The starting design is an 85-residue minibinder with three helices. It rests the first two, and the loop between them, against a putative glutathione transferase from Pentapetalae.

Starting binder: SKYAEKKAKKALDEIEAMIYKKADKFEGKEFSYEDQKLQFILLNNTMESFLDWLMTAKNDPDATEEFLESLEKEMEKNFEEFKKQ

Target: MKIFPPIVDALCSEGKEQEEAIVKARENLKYLQEELKGKKFFAGKQIGFADIALRWLAHHENVFEEEAASMKLIAEAEFPLLSQWQKTLSDAPIFKENWPPKDKLVTKFQAIHEHELVKKLKKGAPK

Here is the predicted structure of the unmutated complex.
């Protein structure tokens, strides 16, 4: 299962290309959500390595979705288990105490998004 | 370029596979708060390097290969440090 490539494609694109990447990302997220059935955490009853790694990556994508691109990848109606998992982990002391500042992440994601779009406009845009 | 993009996508696949492989090794193991904090700090450093790669090196295939090798070593080091605890 390849979750990261379509998310990176969505970060680095806009318009139809971005929409297609989001569709593929959501298809892959359905498989990840199936893994949570019957579990509180991906590791089972307690937070494990998989939860830490996946929550870290999902948090960075949520910041991009909400603040840089004004869209939502993990909507609660489509992904109730993943959404609840994200909320549960957001309240855990490890994440509350150790997240980097949100404004710093927003700035970095906006810079990456804009940098990639400028490169594509220079290659394909009429001048 | 097209070659650099292919290398970058392969690197993402390998990163994801490493995460799943390591999670399988630690299936059923309980994480103390200190273990969680260590892994969080190490993964945060890894993510900062990943974001810098996206911004600067993604379009250079030699830099992408060097980044992938460095990331694999960092991920292995993170797991070995967890196992020592």
């Amino acid at each position: 299962m390849k979750i990261f490539p379509p998310i990176v494609d969505a970060l680095c694109s806009e318009g139809k290309e971005q929409e297609e990447a989001i569709v593929k990302a959501r298809e892959n997220l359905k498989y990840l959500q199936e893994e949570l059935k019957g579990k509180k955490f991906f590791a089972g009853k307690q937070i494990g390595f998989a939860d830490i790694a996946l929550r870290w990556l999902a948090h960075h994508e949520n910041v991009f979705e909400e603040e840089a691109a004004s869209m939502k990848l993990i909507a609660e109606a489509e992904f109730p288990l993943l959404s609840q998992w994200q909320k549960t982990l957001s309240d855990a002391p490890i994440f509350k105490e150790n997240w980097p500042p949100k404004d710093k992440l927003v700035t970095k994601f906006q810079a990456i998004h804009e940098h990639e779009l400028v490169k594509k406009l220079k290659k394909g845009a009429p001048k | 370029s097209k070659y650099a993009e292919k290398k970058a996508k392969k690197a993402l696949d390998e990163i994801e596979a490493m995460i799943y492989k390591k999670a399988d090794k630690f299936e059923g193991k309980e994480f103390s708060y200190e273990d969680q904090k260590l892994q969080f700090i190490l993964l945060n450093n890894t993510m900062e390097s990943f974001l810098d790669w996206l911004m600067t090196a993604k379009n250079d295939p030699d830099a992408t290969e060097e980044f992938l090798e460095s990331l694999e070593k960092e991920m292995e080091k993170n797991f070995e440090e967890f196992k020592k605890q």

Helix 1 lies along the target's N-terminal residues, around Phe4. The loop covers target Phe49 and Ile52, and helix 2 runs from target Ile94 past Trp56 to Lys108 and beyond. All structures and outcomes here reflect a model's view of the interface, not laboratory measurements. Each step edits the best binder so far, called the reference, and is compared with it.

## Step 1: Gln39

Q: Glutamine 39 to phenylalanine: good idea or bad idea for binding?

A: Bad idea; predicted binding drops. Gln39, in helix 2, rests against target Phe49, and the variant has no reliable pose. A rigid ring may crowd this spot.

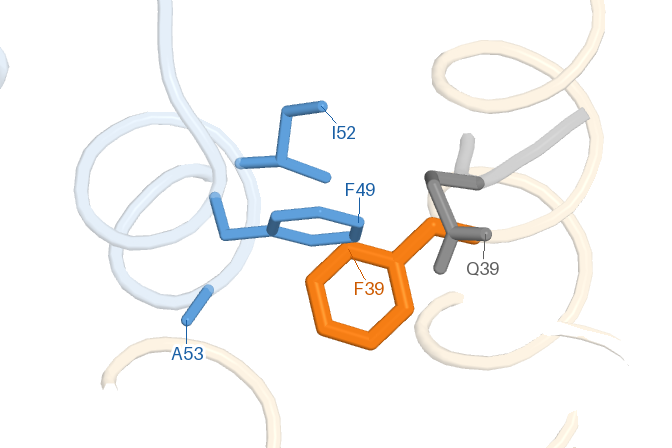
Glutamine 39 to phenylalanine, with the old side chain gray, the new one orange, and target Phe49, Ile52 and Ala53 blue. Only one of the repeated predictions is pictured each time, with dashes for its possible hydrogen bonds; the text counts only contacts that most of the models share.

## Step 2: Tyr20

Q: Briefly: tyrosine 20 to histidine and binding?

A: Predicted to impair it. Tyr20, in helix 1, only grazes target Met1 and Ile3, and the variant cannot be placed confidently. Such faint contacts explain little.

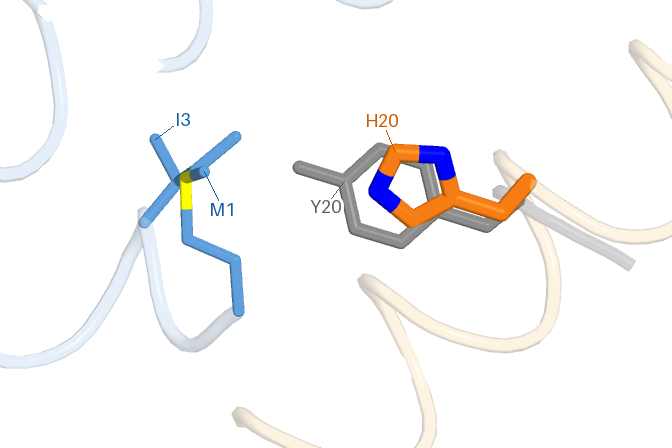
Tyrosine 20 to histidine, beside target Met1 and Ile3.

## Step 3: Asn44

Q: Is asparagine 44 to methionine likely to make the binder stickier?

A: No, it is predicted to be less sticky. Asn44, in helix 2, brushes target Trp56 and Pro100; with methionine the pose is uncertain. A short polar side chain may fit better.

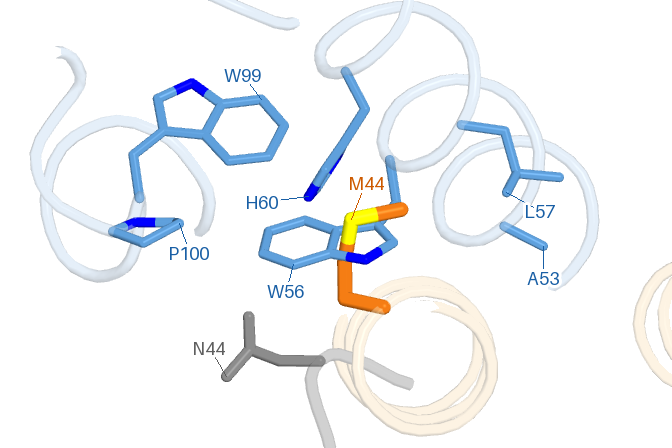
Asparagine 44 to methionine, overlaid on the earlier pose near target Trp56 and Pro100.

## Step 4: Glu16 and Phe31

Q: Glutamate 16 to methionine with phenylalanine 31 to tyrosine: good idea or bad?

A: Bad; modelled binding drops, and no dependable pose emerges. In the reference, Glu16 in helix 1 hydrogen-bonds to the backbone of target Ile3 and Phe4, while the loop's Phe31 covers target Gly48, Phe49 and Ile52. Either edit could be responsible.

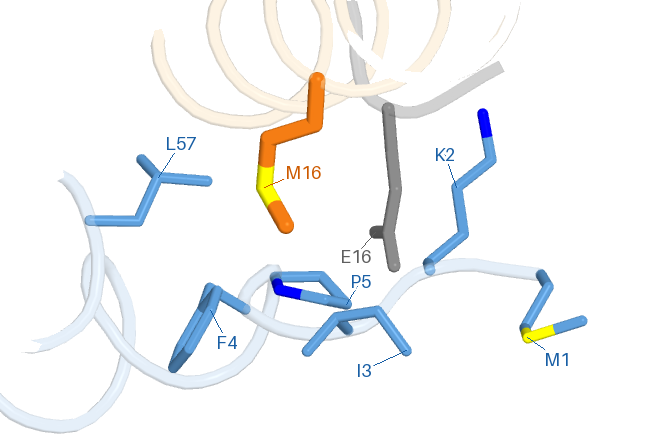
Glutamate 16 to methionine, beside target Lys2, Ile3 and Phe4.

## Step 5: Ile19 and Asn44

Q: Briefly: isoleucine 19 to phenylalanine plus asparagine 44 to isoleucine, and binding?

A: Expected to impair it. Ile19, in helix 1, leans on target Phe4, and Asn44 skims target Trp56. The variant's placement is unclear, and the two effects cannot be separated.

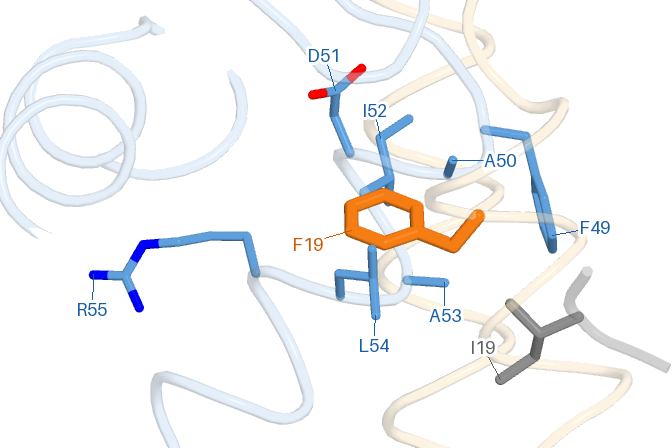
Isoleucine 19 to phenylalanine, overlaid on the earlier pose near target Phe49 and Ala53.

## Step 6: Lys25

Q: Is lysine 25 to tyrosine likely to make the binder stickier?

A: Yes, it is predicted to be stickier, and becomes the reference. Neither side chain at this helix 1 position steadily touches the target. Elsewhere, binder Met47 leaves target His60, which does not explain the gain.

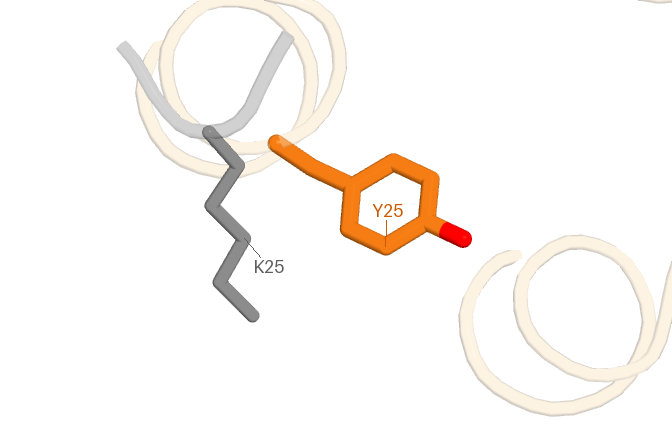
Lysine 25 to tyrosine, with no target residue close enough to draw.

## Step 7: Lys7 and Phe67

Q: Lysine 7 to arginine with phenylalanine 67 to tyrosine: good idea or bad?

A: Good; predicted affinity rises greatly, and both edits are kept. The positions, in helices 1 and 3, have no lasting target contact before or after. Binder Leu43 now meets target Trp56, Phe82 reaches target Phe49, and Glu48 hydrogen-bonds to target His60, while Ala23 leaves target Phe49 and Leu51 and Leu54 leave target Ile112. The benefit seems indirect, and neither edit alone can be credited.

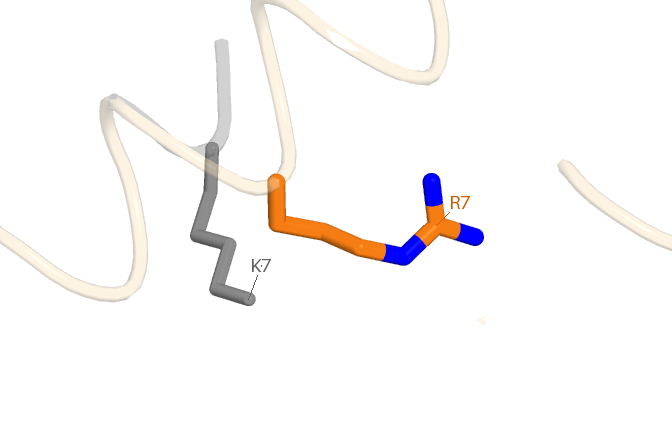
Lysine 7 to arginine, with no target residue near enough to show.

## Step 8: Gln39

Q: Briefly: glutamine 39 to leucine and binding?

A: Predicted to impair it. Leucine keeps glutamine's contact with target Phe49 and adds Ile52. However, binder Leu12 and Ile19 come off target Phe4, and Tyr20 reaches target Ala53. A hydrophobic residue here may displace helix 1.

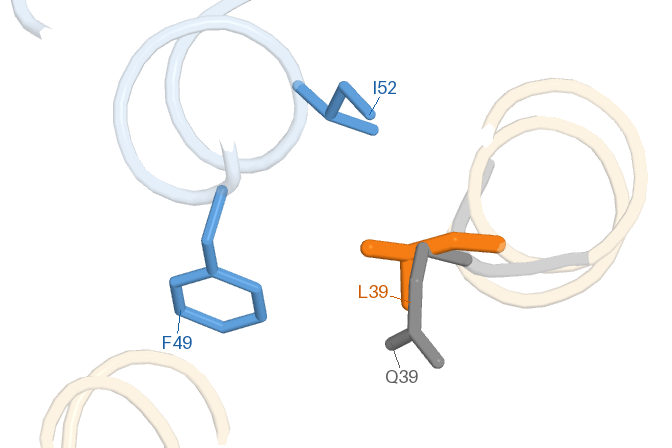
Glutamine 39 to leucine, beside target Phe49 and Ile52.

## Step 9: Lys84

Q: Is lysine 84 to asparagine likely to make the binder stickier?

A: Yes, stickier in the prediction, so the edit joins the reference. Neither residue, near the end of helix 3, holds a target contact. Binder Met47 parts from target Phe4, leaving the improvement unexplained.

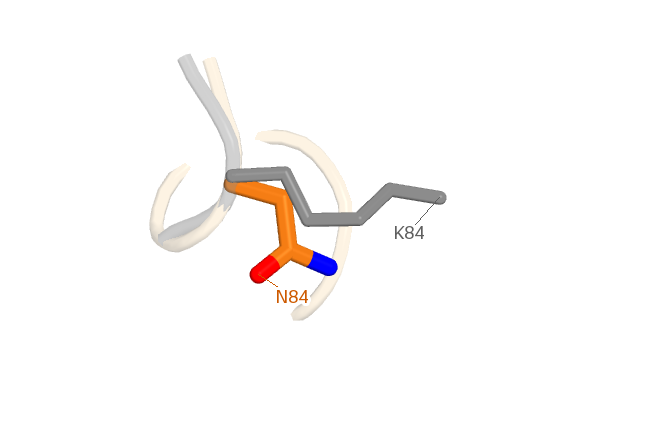
Lysine 84 to asparagine, with no target residue within drawing range.

## Step 10: Lys37

Q: Lysine 37 to tyrosine: good idea or bad?

A: Bad; computed binding drops. In helix 2, tyrosine retains lysine's contact with target Asn98 and adds Ile94. Yet binder Leu43 loses target Ile52 and Met55 loses target Phe109, so the local gain may cost fit further along.

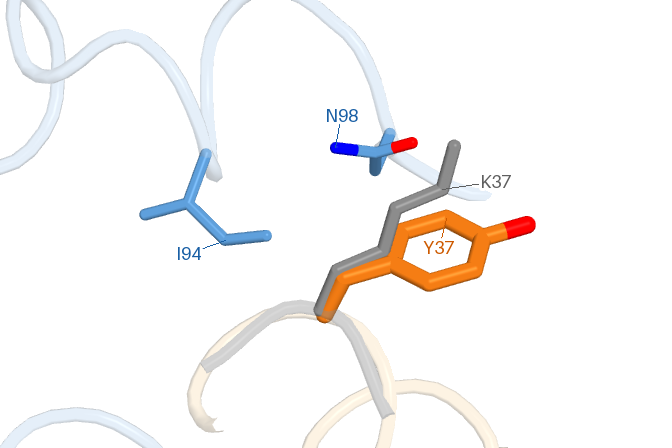
Lysine 37 to tyrosine, beside target Ile94 and Asn98.

## Step 11: Met47

Q: Briefly: methionine 47 to proline and binding?

A: Predicted to impair it severely. Met47 lies against target Trp56, and the variant finds no convincing pose. Proline lacks the backbone hydrogen that a helix needs, so it probably distorts helix 2.

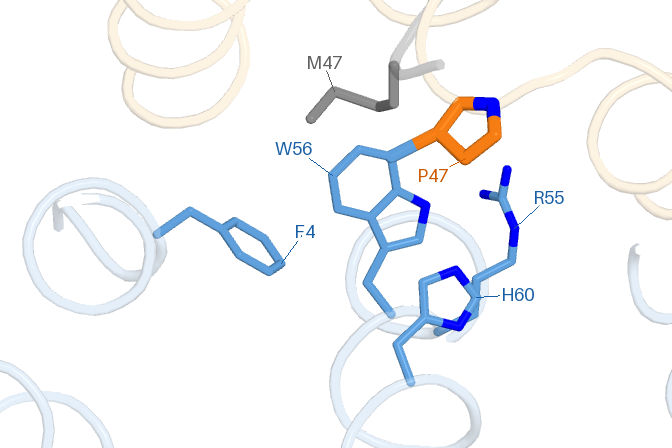
Methionine 47 to proline, near target Phe4, Trp56 and His60.

## Step 12: Lys22

Q: Is lysine 22 to arginine likely to make the binder stickier?

A: No, it is modelled as far less sticky. Both side chains reach from helix 1 to target Phe49, but binder Met55 and Lys58 lose target Cys12, and Met55 also loses target Phe109. Even an edit that preserves charge may shift distant contacts.

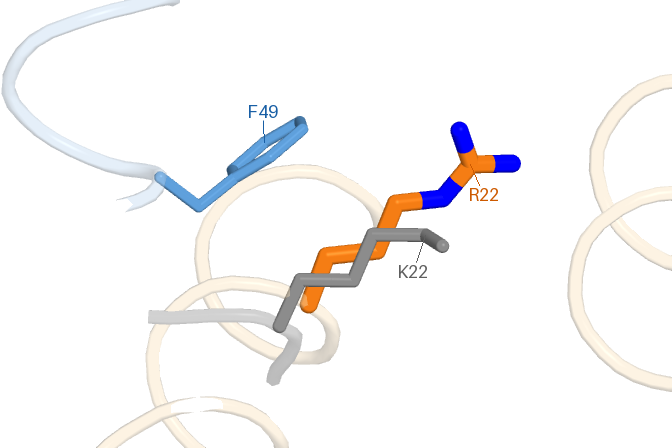
Lysine 22 to arginine, beside target Phe49.

## Step 13: Lys58

Q: Lysine 58 to asparagine: good idea or bad?

A: Bad; predicted binding drops sharply. Lys58, late in helix 2, touches target Cys12 and Ser13 and forms a salt bridge with Glu17. Asparagine instead hydrogen-bonds to target Glu116 and Lys119, and binder Glu48 loses its bond to target His60. Lysine's reach and charge probably matter here.

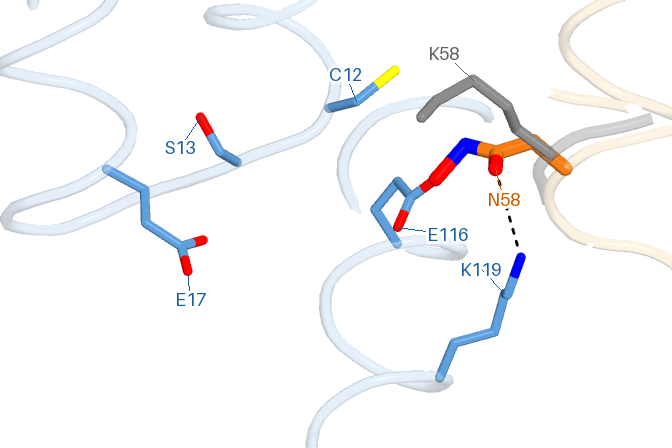
Lysine 58 to asparagine, with target Cys12, Glu17, Glu116 and Lys119.

## Step 14: Gln36 and Glu48

Q: Briefly: glutamine 36 to isoleucine plus glutamate 48 to lysine, and binding?

A: Expected to impair it greatly. Both sit in helix 2. Position 36 still touches target Ile52 and Ile94, whereas position 48 loses its hydrogen bond to target His60 with nothing steady in its place. The charge reversal is a plausible cause, but is not tested alone.

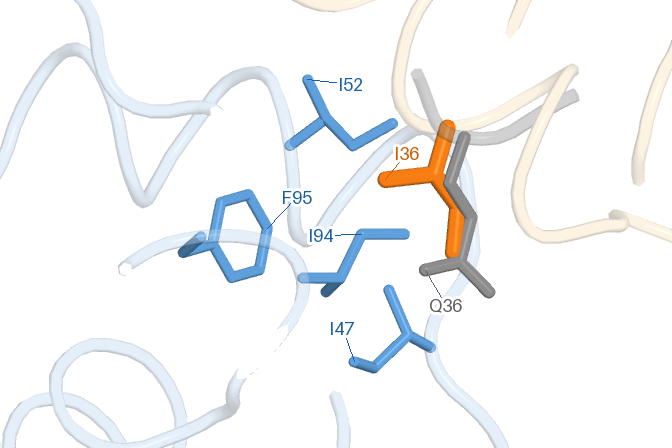
Glutamine 36 to isoleucine, beside target Ile52 and Ile94.

## Step 15: Lys37 and Asn44

Q: Are lysine 37 to alanine and asparagine 44 to arginine likely to make the binder stickier?

A: No, far less sticky by prediction. Alanine gives up target Asn98 and only grazes Ile94. Arginine reaches target Pro100 and trades asparagine's hydrogen bond with Trp56 for one to the Asn98 backbone, while binder Tyr33 loses its bond to target Asn98. Either edit may contribute.

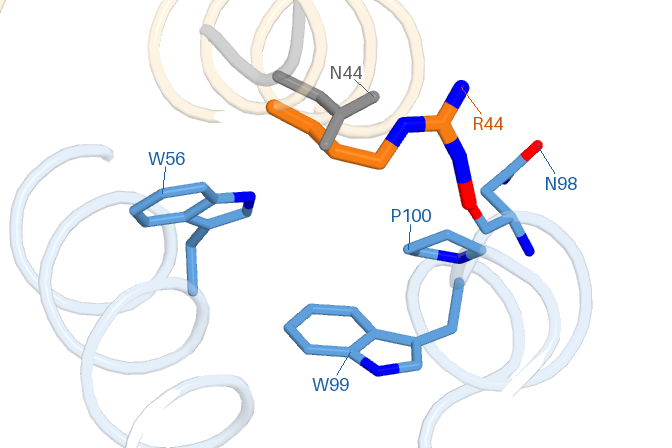
Asparagine 44 to arginine, among target Trp56, Asn98 and Pro100.

## Step 16: Tyr20 and Glu30

Q: Tyrosine 20 to phenylalanine with glutamate 30 to proline: good idea or bad?

A: Bad; modelled binding falls steeply. In this reference Tyr20 hydrogen-bonds to the backbone of target Met1; phenylalanine, lacking the hydroxyl, merely brushes Met1 and Ile3. Position 30 has no steady target contact either way, though proline could strain the loop. Their shares are unknown.

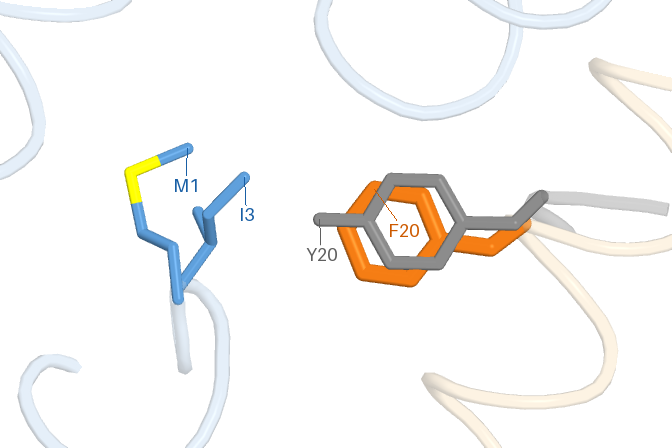
Tyrosine 20 to phenylalanine, beside target Met1 and Ile3.

## Step 17: Tyr33 and Asn44

Q: Briefly: tyrosine 33 to asparagine plus asparagine 44 to leucine, and binding?

A: Predicted to impair it badly. Tyr33, early in helix 2, covers target Pro93 and Ile94 and hydrogen-bonds to Glu97 and Asn98. Binder Asn44 bonds to target Trp56. The variant has no trustworthy pose, and either replacement could account for that.

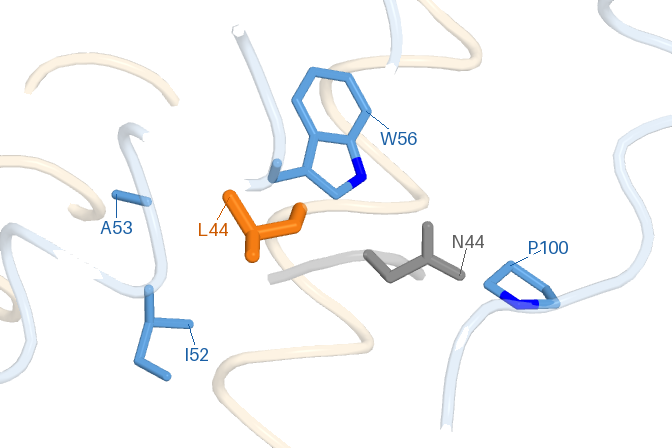
Asparagine 44 to leucine, overlaid on the earlier pose near target Trp56 and Pro100.

## Step 18: Glu16

Q: Is glutamate 16 to alanine likely to make the binder stickier?

A: No, it is predicted to be far less sticky, with no settled pose. Alanine's methyl group cannot replace glutamate's hydrogen bonds to the backbone of target Ile3 and Phe4, which probably anchor helix 1.

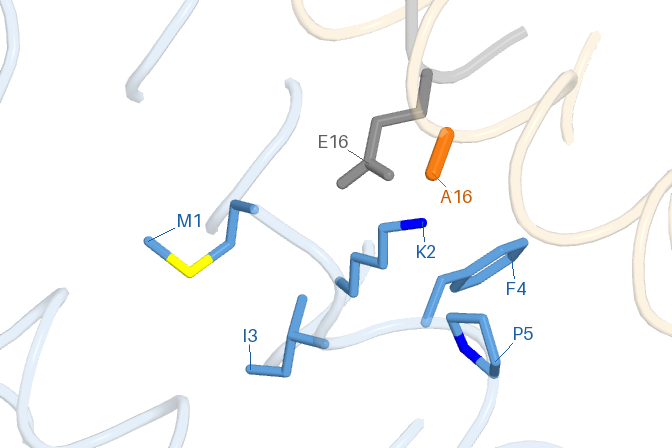
Glutamate 16 to alanine, beside target Lys2, Ile3 and Phe4.

## Step 19: Phe50

Q: Phenylalanine 50 to tyrosine: good idea or bad?

A: Neither, really. Predicted binding holds about steady, and the reference stays. Either ring, on helix 2, only skims target Val8. New contacts from binder Glu16 to target Ile3 and binder Asn59 to target His115 bring no clear benefit.

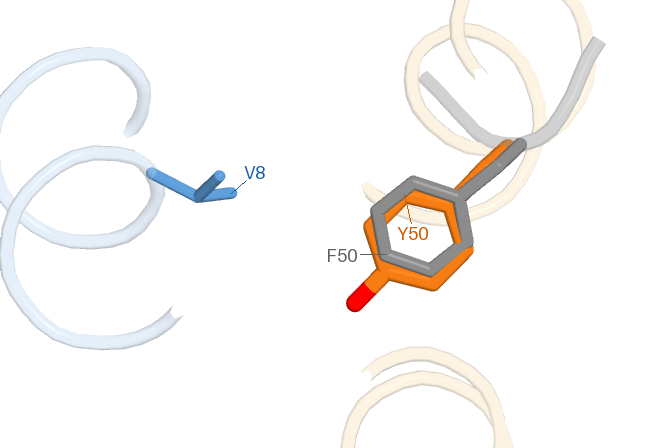
Phenylalanine 50 to tyrosine, beside target Val8.

## The final design

The best design carries lysine 7 to arginine, lysine 25 to tyrosine, phenylalanine 67 to tyrosine and lysine 84 to asparagine. Its interface is modelled confidently, and it is predicted to bind far better than the start.

Final binder: SKYAEKRAKKALDEIEAMIYKKADYFEGKEFSYEDQKLQFILLNNTMESFLDWLMTAKNDPDATEEYLESLEKEMEKNFEEFKNQ

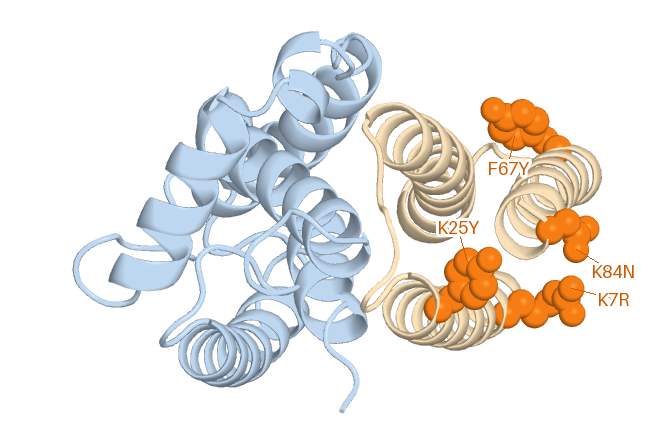
The final complex, with the target pale blue, the binder pale orange and the changed side chains as orange spheres.

## What the target wants

The predictions favor keeping a hydrophobic center: binder Leu12 and Ile19 on target Phe4, aromatic Phe31 on target Phe49, Phe40 against target Ile52 and Trp99, and Leu43, Met47 and Leu51 around target Trp56.

Around it, they favor specific polar partners: glutamate at binder position 16 for the target's N-terminal backbone, lysine at 58 for target Glu17, tyrosine at 20 for target Met1 and a compact asparagine at 44 for target Trp56. Binder Lys22 and Gln39 suit target Phe49 better than the replacements tried. Binder Tyr33 and Glu48 also appear useful, though only paired edits test them.

The predictions disfavor proline within helix 2, hydrophobic replacements at binder positions 39 and 44, and tyrosine at 37, even where a local contact is added. Every gain comes from positions without steady target contact, so they favor preserving the binding face and exploring away from it.